# What Does This Surface Want? A Nanobody Against an Immunity 22 Family Protein

The binder in this study covers a mixed patch of its target, where one face of a helix, a neighboring strand and several loops come together. The helix offers both greasy and acidic side chains. The strand offers aromatic, small and polar ones, and the loops add acids, a histidine, a tryptophan and a methionine. The target is an Immunity 22 family protein from a Planctomycetales bacterium, and the binder is a nanobody, a single antibody domain that makes contact mainly through three loops: CDR1, CDR2 and CDR3.

Every structure and every ranking below is computed; none comes from a binding measurement, so whether any of these designs really binds is unknown.

The target sequence: MLINDAHIWVAHFESEDALEQYMEETYDEDNDDAPISQFAADQGQAFYDHDLVYAQFHDSPTARALVEGWGFPEESVATVVQAIVELNAPNANVCFVADKDEFDQPCSIKGNGYELWYVGQFDGCSM

The starting nanobody: QVQLQESGGGLVQAGGSLRLSCAASGNIIYGMGFGWYRQAPGKEREFVAAIGYGGGTDYADSVKGRFTISRDNAKNTVYLQMNSLKPEDTAVYYCASRSGSYWGQGTQVTVSS

In silico complex, binder last:
């Protein structure tokens, strides 16, 4: 896995199946501007390299549990955990990690049955 | 935590075939690639094959044309089809996430002459 620095979101989804549906990719051969997933659509772009975008569903996690399984250095984990704690992101149970270059305008989104909170871009969250 | 469990190892005669499976469970990371590694007695662990979430594959030169990696994302399972096996393929085979953070316990493959 080759992410140098990362954009991180946390999110609430009703189930792991809901997350899988959210991330499901489709490619419209007739329209290159059609977003490849609902995640792409929510982030305002048609495309990302799916080898540089990851998500993990947790069952009732702490903020630390959302971050510690990615292989980041401990100092970086602590920084991200503190940022999550400072967010008002109730019941977050998903963490998204993407290479910093895959998204120009990452954002928080409230959708139907889910919510994403953009945590930030973190130098040192490499994996 | 992600848990990886290999299966399908065993004893086979040279020229034979085996299919290894690696089932992933727990807090699965969506988008994660996986690979197979092997370690023969007294040797360093070496890369065998890898597969990305989108299906792109990579192989060590020593196994190209004989081994095929594949995955079933719905079952969170990765496979290694090993054909035309040789005694030098004898090793413990490990499944691992591409990040290197998660490793299976290993399954023994023994190829007799």
């Amino acid at each position: 896995m080759l992410i140098n620095d990362a954009h991180i979101w946390v999110a609430h989804f009703e189930s792991e199946d809901a997350l899988e549906q959210y991330m499901e990719e489709t490619y419209d051969e007739d329209n290159d501007d059609a977003p490849i997933s609902q995640f792409a659509a929510d982030q305002g772009q048609a495309f990302y390299d799916h080898d540089l975008v990851y998500a993990q569903f947790h069952d009732s996690p702490t903020a630390r549990a959302l971050v510690e399984g990615w292989g980041f250095p401990e100092e970086s984990v602590a920084t991200v955990v503190q940022a999550i704690v400072e967010l008002n992101a109730p019941n977050a149970n998903v963490c998204f990690v993407a290479d910093k270059d895959e998204f120009d305008q990452p954002c928080s989104i409230k959708g139907n049955g889910y919510e994403l909170w953009y945590v930030g871009q973190f130098d040192g969250c490499s994996m | 935590q992600v848990q990886l469990q290999e299966s399908g190892g065993g004893l086979v005669q040279a020229g034979g075939s085996l299919r290894l499976s690696c089932a992933a469970s727990g807090n699965i990371i969506y988008g994660m690639g996986f690979g197979w590694y092997r370690q023969a007695p007294g040797k360093e662990r070496e890369f065998v094959a890898a597969i990305g979430y989108g299906g792109g594959t990579d192989y060590a030169d020593s196994v190209k044309g004989r081994f095929t990696i594949s995955r079933d994302n719905a079952k969170n399972t990765v496979y290694l089809q090993m054909n035309s096996l040789k005694p030098e393929d004898t090793a413990v085979y490990y499944c691992a996430s591409r990040s290197g953070s998660y490793w299976g316990q290993g399954t023994q493959v023994t190829v007799s002459s």

Residues are numbered sequentially along each chain, not by an antibody scheme. On the target, the patch includes Glu16, Leu19, Glu20 and Met23 on the helix, Val53 to Phe57 on the strand, and Leu2, His50, Asp51, Gly69, Trp70, Ser126 and Met127 in loops. The starting nanobody is the first reference, and its model does not place it reliably on the target. Each mutant is compared with the reference of the moment and replaces it only if it ranks better.

## 1. p.Ile28Asn and p.Arg98Ile

The first mutant swaps character at two sites. In CDR1, p.Ile28Asn turns a greasy side chain polar; in CDR3, p.Arg98Ile turns a long, positively charged one greasy. The reference gives no trustworthy contacts for either residue. Does the exchange help?

It ranks worse, and the reference stays. The mutant has no reliable placement either, so the contacts cannot explain the result or divide it between the two edits.

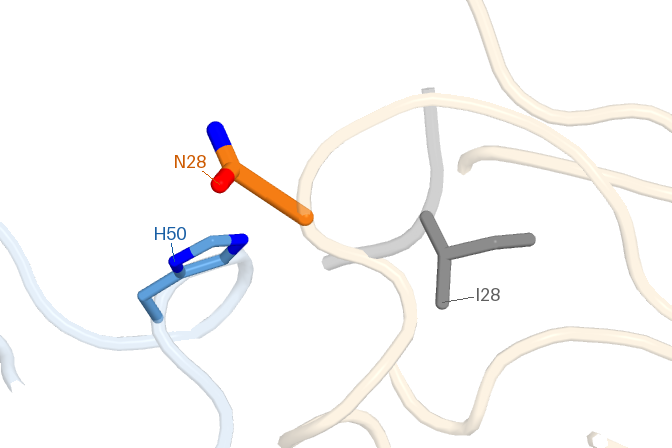
Close-up of p.Ile28Asn near target residue His50, with the old binder laid onto the new pose; the old side chain is gray, the new one orange and the target's residues blue. Only one of the repeated predictions is pictured each time, with dashes for its possible hydrogen bonds; the discussion ignores those that don't recur across predictions.

## 2. p.Arg98Leu and p.Tyr102Asn

Both edits fall in CDR3. p.Arg98Leu again removes the positive charge, and p.Tyr102Asn replaces a large aromatic ring with a small polar amide. What either old residue touches is still unresolved. Is a less charged, less aromatic CDR3 an improvement?

Computed binding goes down, so neither edit is kept. With no dependable pose before or after, the cause stays open. What is certain is only what the loop gives up: a charge and a ring.

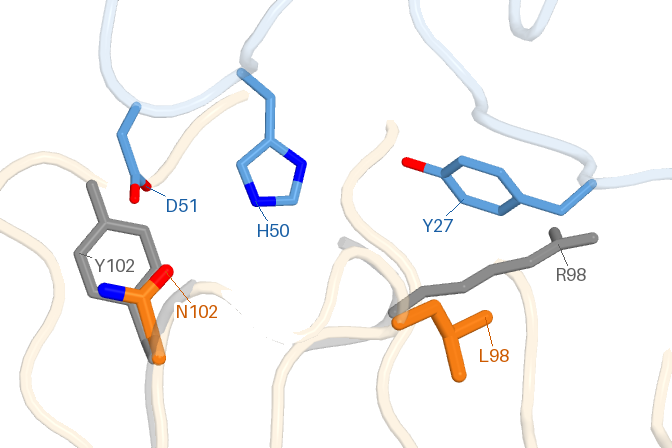
Close-up of p.Arg98Leu and p.Tyr102Asn, with the old binder laid onto the new pose and target residues Tyr27, His50 and Asp51 drawn.

## 3. p.Tyr30Asn and p.Tyr102His

Two tyrosines change here, one in CDR1 and one in CDR3. p.Tyr30Asn loses the ring altogether, while p.Tyr102His keeps a smaller, more polar one. The reference still shows no reliable partner for either. Can the binder spare them?

The pair is predicted to impair binding, and the reference is unchanged. The new model does not settle on the target, so the loss cannot be traced to one tyrosine or the other.

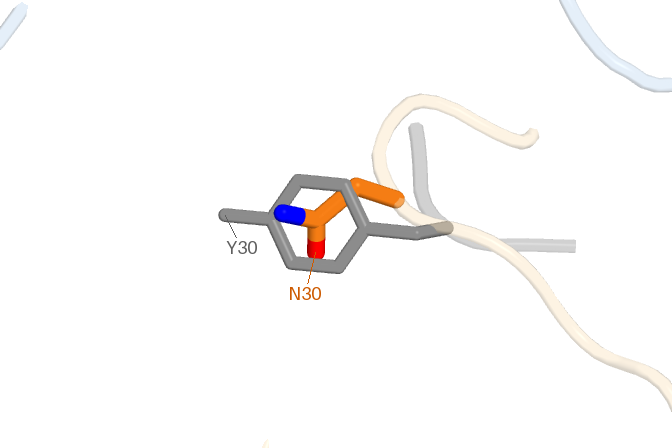
Close-up of p.Tyr30Asn, with the old binder laid onto the new pose and no target residue close enough to be drawn.

## 4. p.Ile29Leu, p.Tyr53Lys and p.Ser101Asp

This mutant touches all three loops. p.Ile29Leu in CDR1 is a gentle change between greasy side chains of equal size. p.Tyr53Lys in CDR2 trades a ring for a positive charge, and p.Ser101Asp in CDR3 adds a negative one. None of the old residues has a dependable contact. Do the new charges find partners?

The combination is expected to hurt, and it is set aside. No reliable contacts appear, so nothing shows the charges being satisfied, and the three edits cannot be told apart.

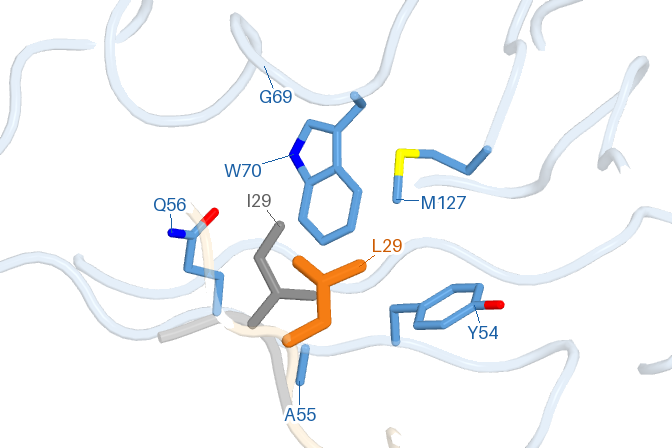
Close-up of p.Ile29Leu, with target residues Tyr54, Ala55, Gln56, Gly69, Trp70 and Met127 drawn.

## 5. p.Tyr30Phe and p.Gly54Ser

These are the smallest of changes. p.Tyr30Phe in CDR1 removes a single hydroxyl and keeps the ring; p.Gly54Ser in CDR2 adds a short hydroxyl-bearing side chain where there was none. The old contacts are again undefined. Are such light edits harmless?

Not by this ranking: the mutant is computed to be unfavorable, and the reference stands. The models offer no contact that explains why, and either edit could be responsible.

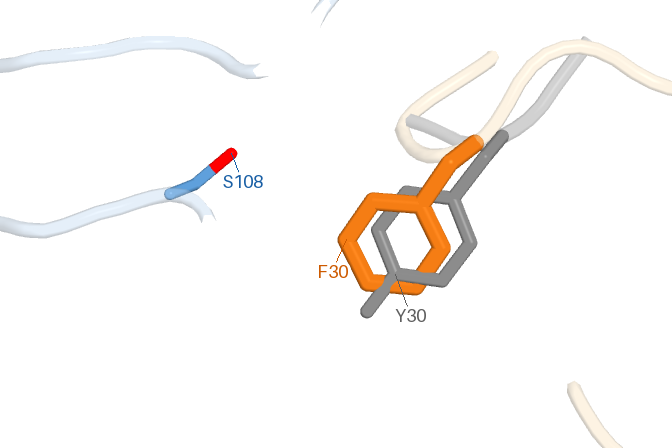
Close-up of p.Tyr30Phe, with the old binder laid onto the new pose and target residue Ser108 drawn.

## 6. p.Tyr30Trp, p.Gly31Ser and p.Tyr102Ser

In CDR1, p.Tyr30Trp enlarges the aromatic group and p.Gly31Ser adds a small polar side chain beside it. In CDR3, p.Tyr102Ser strips a ring down to a hydroxyl. No reliable contact is known for the three old residues. Does a bigger ring in CDR1 make up for a lost one in CDR3?

Apparently not, since the mutant ranks worse and is not carried forward. As before, the binder is not reliably placed, and the contacts leave the reason open.

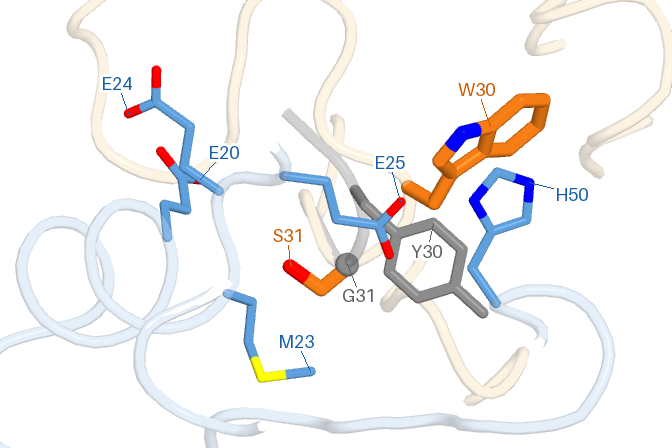
Close-up of p.Tyr30Trp and p.Gly31Ser, with the old binder laid onto the new pose and target residues Glu20, Met23, Glu24, Glu25 and His50 drawn.

## 7. p.Gly52Thr, p.Ser99Gly and p.Ser101Leu

p.Gly52Thr gives CDR2 a side chain with both a methyl and a hydroxyl. In CDR3, p.Ser99Gly removes a side chain and p.Ser101Leu puts a greasy one in place of a polar one. The old residues have no dependable contacts. What happens when all three change together?

The mutant ranks far better and becomes the new reference, carrying Thr52, Gly99 and Leu101. The binder now has a defined placement: Thr52 rests against the target's Asp51, Leu101 against its Trp70, and Gly99 just reaches Leu2. A likely contributor is the greasy Leu101 meeting the large aromatic Trp70, though the three edits are not separated.

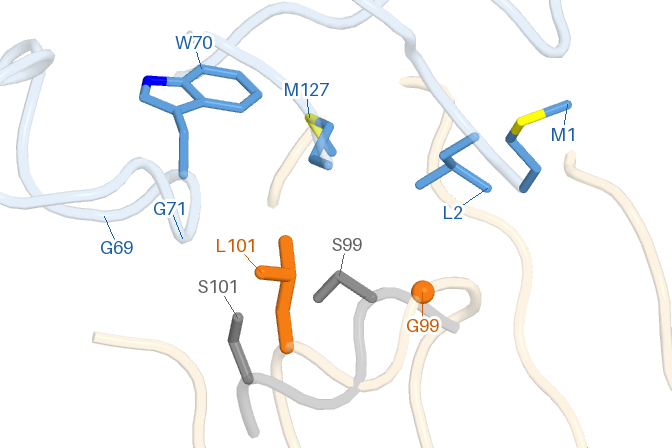
Close-up of p.Ser101Leu and p.Ser99Gly, with target residues Met1, Leu2, Gly69, Trp70, Gly71 and Met127 drawn.

## 8. p.Ile29Ala and p.Gly31Asn

The reference now shows what CDR1 does. Ile29 lies against the target's Tyr54, Gln56 and Trp70, and Gly31 makes light contact with His50, Val53 and Tyr54. p.Ile29Ala trims the first to a single methyl; p.Gly31Asn gives the second an amide. Is the trade worthwhile?

Computed binding drops sharply, and the reference holds. The reliable placement is lost as well. Alanine offers much less greasy surface than isoleucine, which probably matters beside two aromatic residues, but the asparagine changes at the same time.

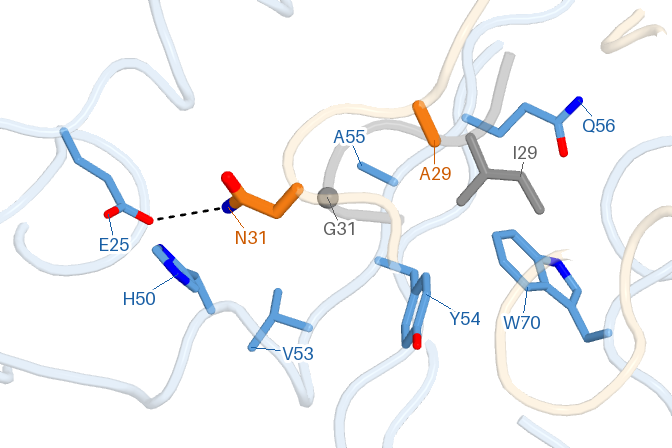
Close-up of p.Ile29Ala and p.Gly31Asn, with target residues Glu25, His50, Val53, Tyr54, Ala55, Gln56 and Trp70 drawn.

## 9. p.Ile29Ala and p.Arg98Val

p.Ile29Ala returns with a different partner. Ile29 still sits against the target's Tyr54, Gln56 and Trp70. In CDR3, Arg98 lies along Leu2 and forms a salt bridge with Asp51, which p.Arg98Val cannot do. Can the interface absorb both losses?

The mutant ranks far worse and is dropped, again without a dependable pose. Lost greasy surface and a lost charge pairing are both plausible causes, and this mutant cannot say which weighs more.

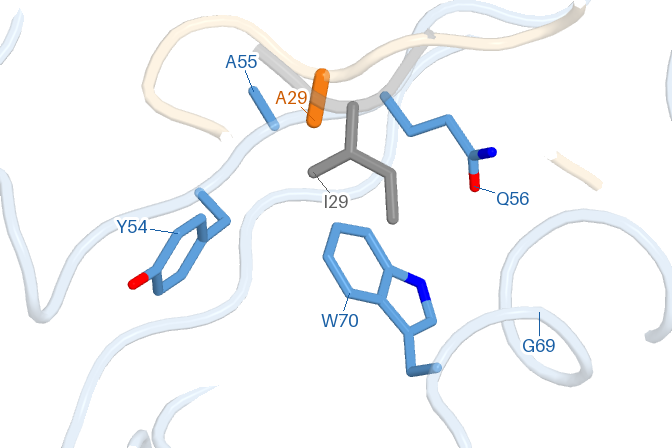
Close-up of p.Ile29Ala, with the variant laid onto the earlier design's pose and target residues Tyr54, Ala55, Gln56, Gly69 and Trp70 drawn.

## 10. p.Tyr30Ile and p.Gly31Asn

Tyr30 of the reference lies against the target's Glu20, Met23 and Ala55, and its backbone hydrogen-bonds with the backbone of Ala55. Gly31 only grazes His50, Val53 and Tyr54. p.Tyr30Ile replaces the ring with a compact greasy side chain, and p.Gly31Asn supplies an amide. Does CDR1 gain?

Yes: the pair is predicted to improve binding, and Ile30 and Asn31 join the reference. Ile30 keeps the old neighbors and the backbone bond, and adds Leu19. Asn31 settles against His50 and Tyr54, while its side chain hydrogen-bonds to the backbone of Val53. The likely gain is a greasy match on the helix plus a new polar bond, with the shares unknown.

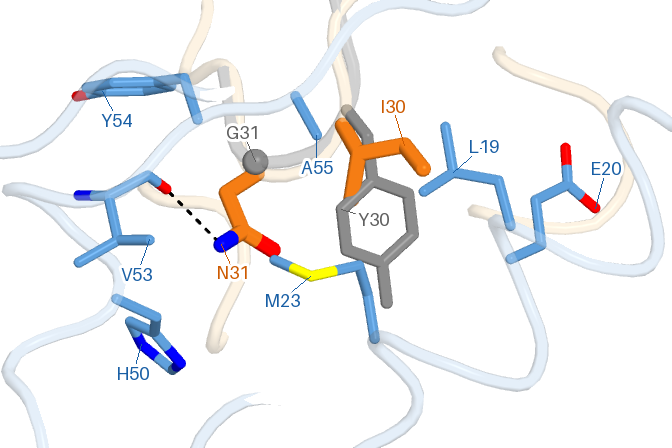
Close-up of p.Tyr30Ile and p.Gly31Asn, with target residues Leu19, Glu20, Met23, His50, Val53, Tyr54 and Ala55 drawn.

## 11. p.Ile29Ala and p.Gly56Ser

Here p.Ile29Ala comes with p.Gly56Ser in CDR2. Ile29 keeps its place against the target's Tyr54, Gln56 and Trp70, whereas Gly56 has no lasting contact with the target. How much can the mutant lose?

A great deal, by the ranking: it falls far below the reference, which remains. No reliable pose survives. Since Gly56 contributes no contact, the shrinking of Ile29 is the likelier cause, though not a proven one.

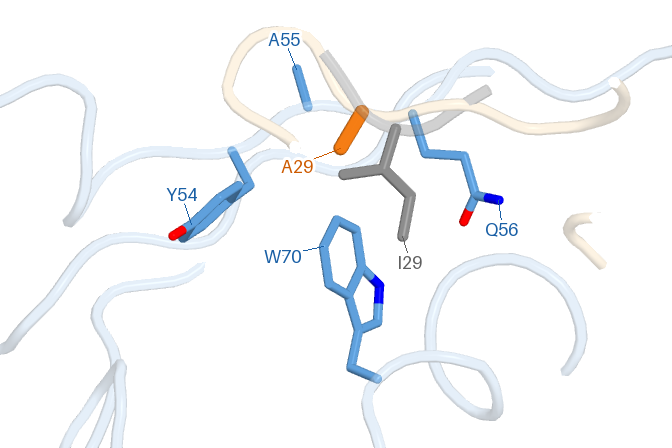
Close-up of p.Ile29Ala, with the variant laid onto the earlier design's pose and target residues Tyr54, Ala55, Gln56 and Trp70 drawn.

## 12. p.Asn31Lys and p.Gly99Leu

Asn31 rests against the target's His50 and Tyr54, and its side chain bonds to the backbone of Val53. p.Asn31Lys makes that side chain longer and positively charged. In CDR3, Gly99 lightly meets Leu2, and p.Gly99Leu adds greasy bulk there. Is more reach useful?

The mutant is expected to hurt badly, and the reference is kept. Its placement is no longer reliable. Lysine may be too long for the spot that asparagine fills, but the added leucine could equally be to blame.

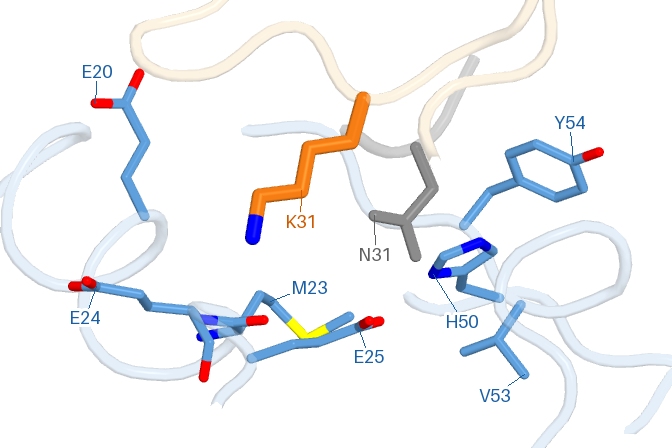
Close-up of p.Asn31Lys, with the variant laid onto the earlier design's pose and target residues Glu20, Met23, Glu24, Glu25, His50, Val53 and Tyr54 drawn.

## 13. p.Ile28Val, p.Asn31Gln and p.Gly54His

Ile28 lightly touches the target's Glu16, Ala55 and Gln56, and p.Ile28Val makes it slightly smaller. Asn31 still lies on His50 and Tyr54 and bonds to the backbone of Val53; p.Asn31Gln keeps the amide but lengthens the side chain. In CDR2, Gly54 grazes His50, and p.Gly54His adds a ring. Is the same chemical group enough?

Computed binding goes down by a wide margin, and all three edits are discarded. The pose is lost too. One reading is that position 31 is sensitive to length as well as polarity, but the bulky histidine is another candidate.

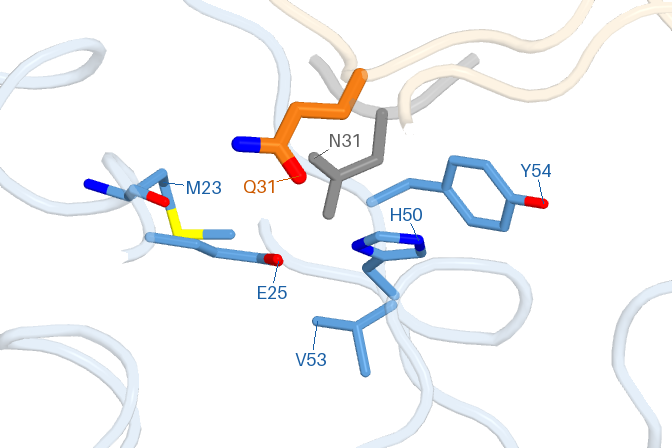
Close-up of p.Asn31Gln, with the variant laid onto the earlier design's pose and target residues Met23, Glu25, His50, Val53 and Tyr54 drawn.

## 14. p.Ile29Phe and p.Tyr102Glu

Ile29 sits against the target's Tyr54, Gln56 and Trp70, and p.Ile29Phe makes it larger and aromatic. Tyr102 in CDR3 lightly contacts Gln56 and Gly69, and p.Tyr102Glu turns it into an acid. Might a ring beside Tyr54 and Trp70 do better than isoleucine?

The prediction is strongly unfavorable, and the reference stands. No dependable contacts remain. Phenylalanine may simply be too bulky for the space isoleucine occupies, although the new negative charge cannot be excluded.

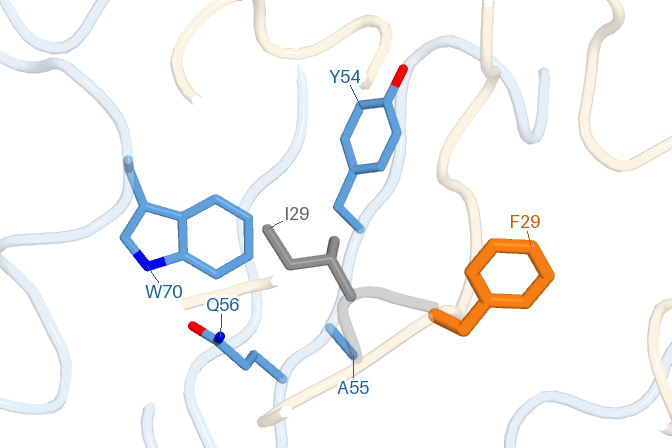
Close-up of p.Ile29Phe, with the variant laid onto the earlier design's pose and target residues Tyr54, Ala55, Gln56 and Trp70 drawn.

## 15. p.Ile29Phe, p.Ile30Phe and p.Tyr53Lys

Two neighboring isoleucines become phenylalanines. Ile29 faces the target's Tyr54, Gln56 and Trp70; Ile30 faces Leu19, Glu20, Met23 and Ala55, with its backbone bonded to that of Ala55. In CDR2, Tyr53 brushes His50 and Asp51, and p.Tyr53Lys places a positive charge near that acid. Does the charge pay for the bulk?

No; the mutant ranks far worse and is not kept. The model shows no reliable contact between Lys53 and Asp51, or anywhere else. Excess size in CDR1 is a reasonable suspicion, not a demonstrated cause.

## 16. p.Gly33Pro, p.Gly54Ser and p.Gly56Ser

Three glycines gain side chains. Gly33 in CDR1 and Gly56 in CDR2 have no lasting contact with the target, and Gly54 only grazes His50. p.Gly33Pro adds a greasy ring, while p.Gly54Ser and p.Gly56Ser add hydroxyls. Do these quiet positions have something to offer?

They do, by computation: the mutant ranks better, and Pro33, Ser54 and Ser56 enter the reference. Pro33 lies against the target's Tyr54 and Met127. Ser54 hydrogen-bonds to Asp51 through both its backbone and its side chain, and Ser56 comes lightly into reach of the same acid. Elsewhere, Thr52 gains a bond to Asp51, and Asn27 exchanges some contacts for a bond to Glu16. Small hydroxyls beside an acid probably help, but the proline's share is not separated.

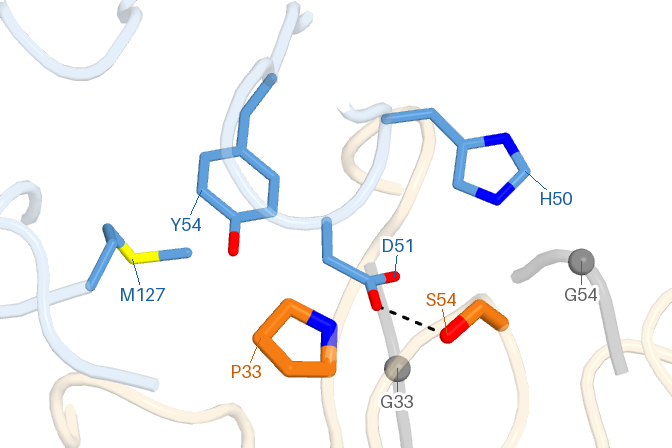
Close-up of p.Gly54Ser and p.Gly33Pro, with target residues His50, Asp51, Tyr54 and Met127 drawn.

## 17. p.Asn31Ile, p.Pro33Ile and p.Arg98Met

All three edits install greasy, flexible side chains. Asn31 now bonds through its side chain to the backbones of the target's His50 and Val53. Pro33 lies against Tyr54 and Met127. Arg98 bonds through its side chain to the backbone of Met1 and rests on Met1 and Met127. Is a greasier binder a better one?

This one ranks far worse, and the reference is untouched. The reliable pose disappears. Isoleucine's side chain cannot form the hydrogen bonds that Asn31 makes, a probable part of the loss, but three contacting residues change at once.

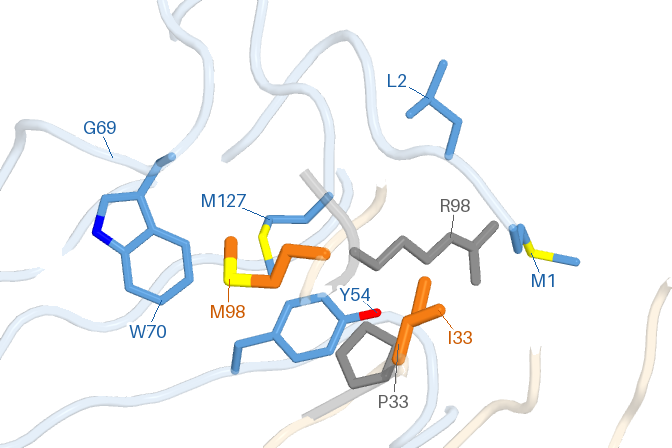
Close-up of p.Arg98Met and p.Pro33Ile, with the variant laid onto the earlier design's pose and target residues Met1, Leu2, Tyr54, Gly69, Trp70 and Met127 drawn.

## 18. p.Gly99Pro and p.Tyr102Gln

In CDR3, Gly99 lightly touches the target's Ser126, and Tyr102 hydrogen-bonds to Gln56. p.Gly99Pro adds a greasy ring; p.Tyr102Gln keeps polarity but gives up aromaticity. Which counts for more, the contact gained or the one at risk?

The mutant is predicted to impair binding, so neither edit is adopted. Pro99 does find new neighbors in Trp70 and Met127, but Gln102 holds no lasting contact. The lost tyrosine bond may outweigh the added greasy contact.

## 19. p.Thr57Ala and p.Arg98Val

Thr57 in CDR2 has no lasting contact with the target, and p.Thr57Ala makes it smaller and nonpolar. Arg98 in CDR3 bonds to the backbone of Met1 and rests on Met1 and Met127; p.Arg98Val gives up both charge and length. Should the arginine be missed?

It is not: the mutant ranks better, and Ala57 and Val98 are carried forward. Yet Ala57 still meets nothing, and Val98 only skims Ser126 and Met127. The contacts therefore do not explain the gain, a reminder that more contacts need not mean a better ranking.

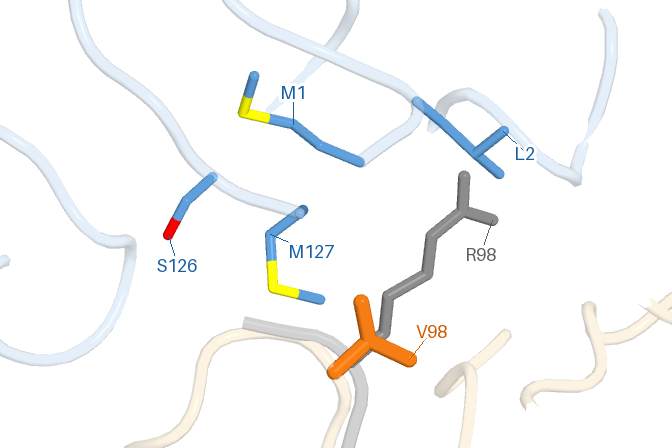
Close-up of p.Arg98Val, with target residues Met1, Leu2, Ser126 and Met127 drawn.

## The best design

The last mutant is the overall best, and it ranks far better than the starting nanobody. It combines Ile30, Asn31, Pro33, Thr52, Ser54, Ser56, Ala57, Val98, Gly99 and Leu101, and its modelled placement on the target is a confident one.

The final nanobody: QVQLQESGGGLVQAGGSLRLSCAASGNIIINMPFGWYRQAPGKEREFVAAITYSGSADYADSVKGRFTISRDNAKNTVYLQMNSLKPEDTAVYYCASVGGLYWGQGTQVTVSS

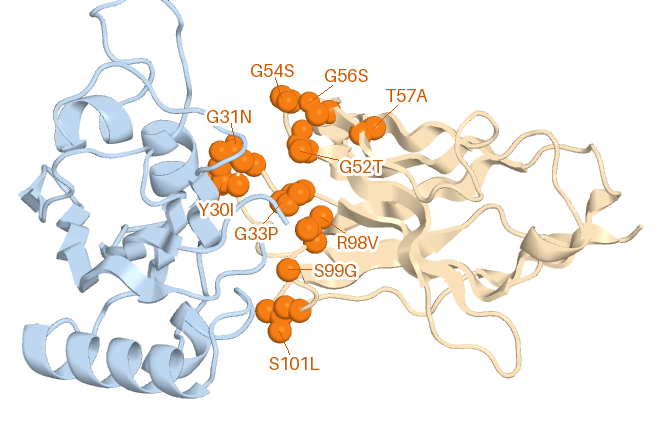
The whole final complex, with the target pale blue, the binder pale orange and the side chains that differ from the start shown as orange spheres.

## What this target wants from a binder

The predictions favor a CDR1 that is greasy at its center and polar around it. Ile29 sits against the target's Tyr54, Gln56 and Trp70, and every mutant that changes it, to leucine, alanine or phenylalanine, ranks worse, though always with other edits present. Ile30 suits the helix residues Leu19, Glu20 and Met23 and the strand's Ala55; phenylalanine there appears only in losing mutants. At position 31 a compact amide looks best, bonding to the backbones of His50 and Val53. Serine, lysine, glutamine and isoleucine all fare worse there, each in mixed company. Asn27 adds a bond to Glu16, and Pro33 a greasy contact with Tyr54 and Met127.

CDR2 answers the acid Asp51 with small hydroxyls, Thr52 and Ser54. Context matters, since p.Gly54Ser is part of a losing mutant early on and of a winning one later. Tyr53 is worth keeping: lysine in its place appears only in mutants that rank worse, despite the nearby acid.

In CDR3, Leu101 supplies a greasy contact near Gly69 and Trp70, and Tyr102 bonds to Gln56. All five replacements tried for that tyrosine sit in losing mutants. Gly99 is best left small, as leucine and proline both come with worse rankings. Position 98 is the uncertain one: valine belongs to the best design, but also to a much weaker mutant alongside p.Ile29Ala, so its value seems to depend on its company.

What the predictions advise against is trimming or swelling Ile29, lengthening position 31, and trading Tyr102 for a smaller or charged side chain. Because most edits arrive in groups, these are well-supported leads, not settled rules, and only a binding experiment can test them.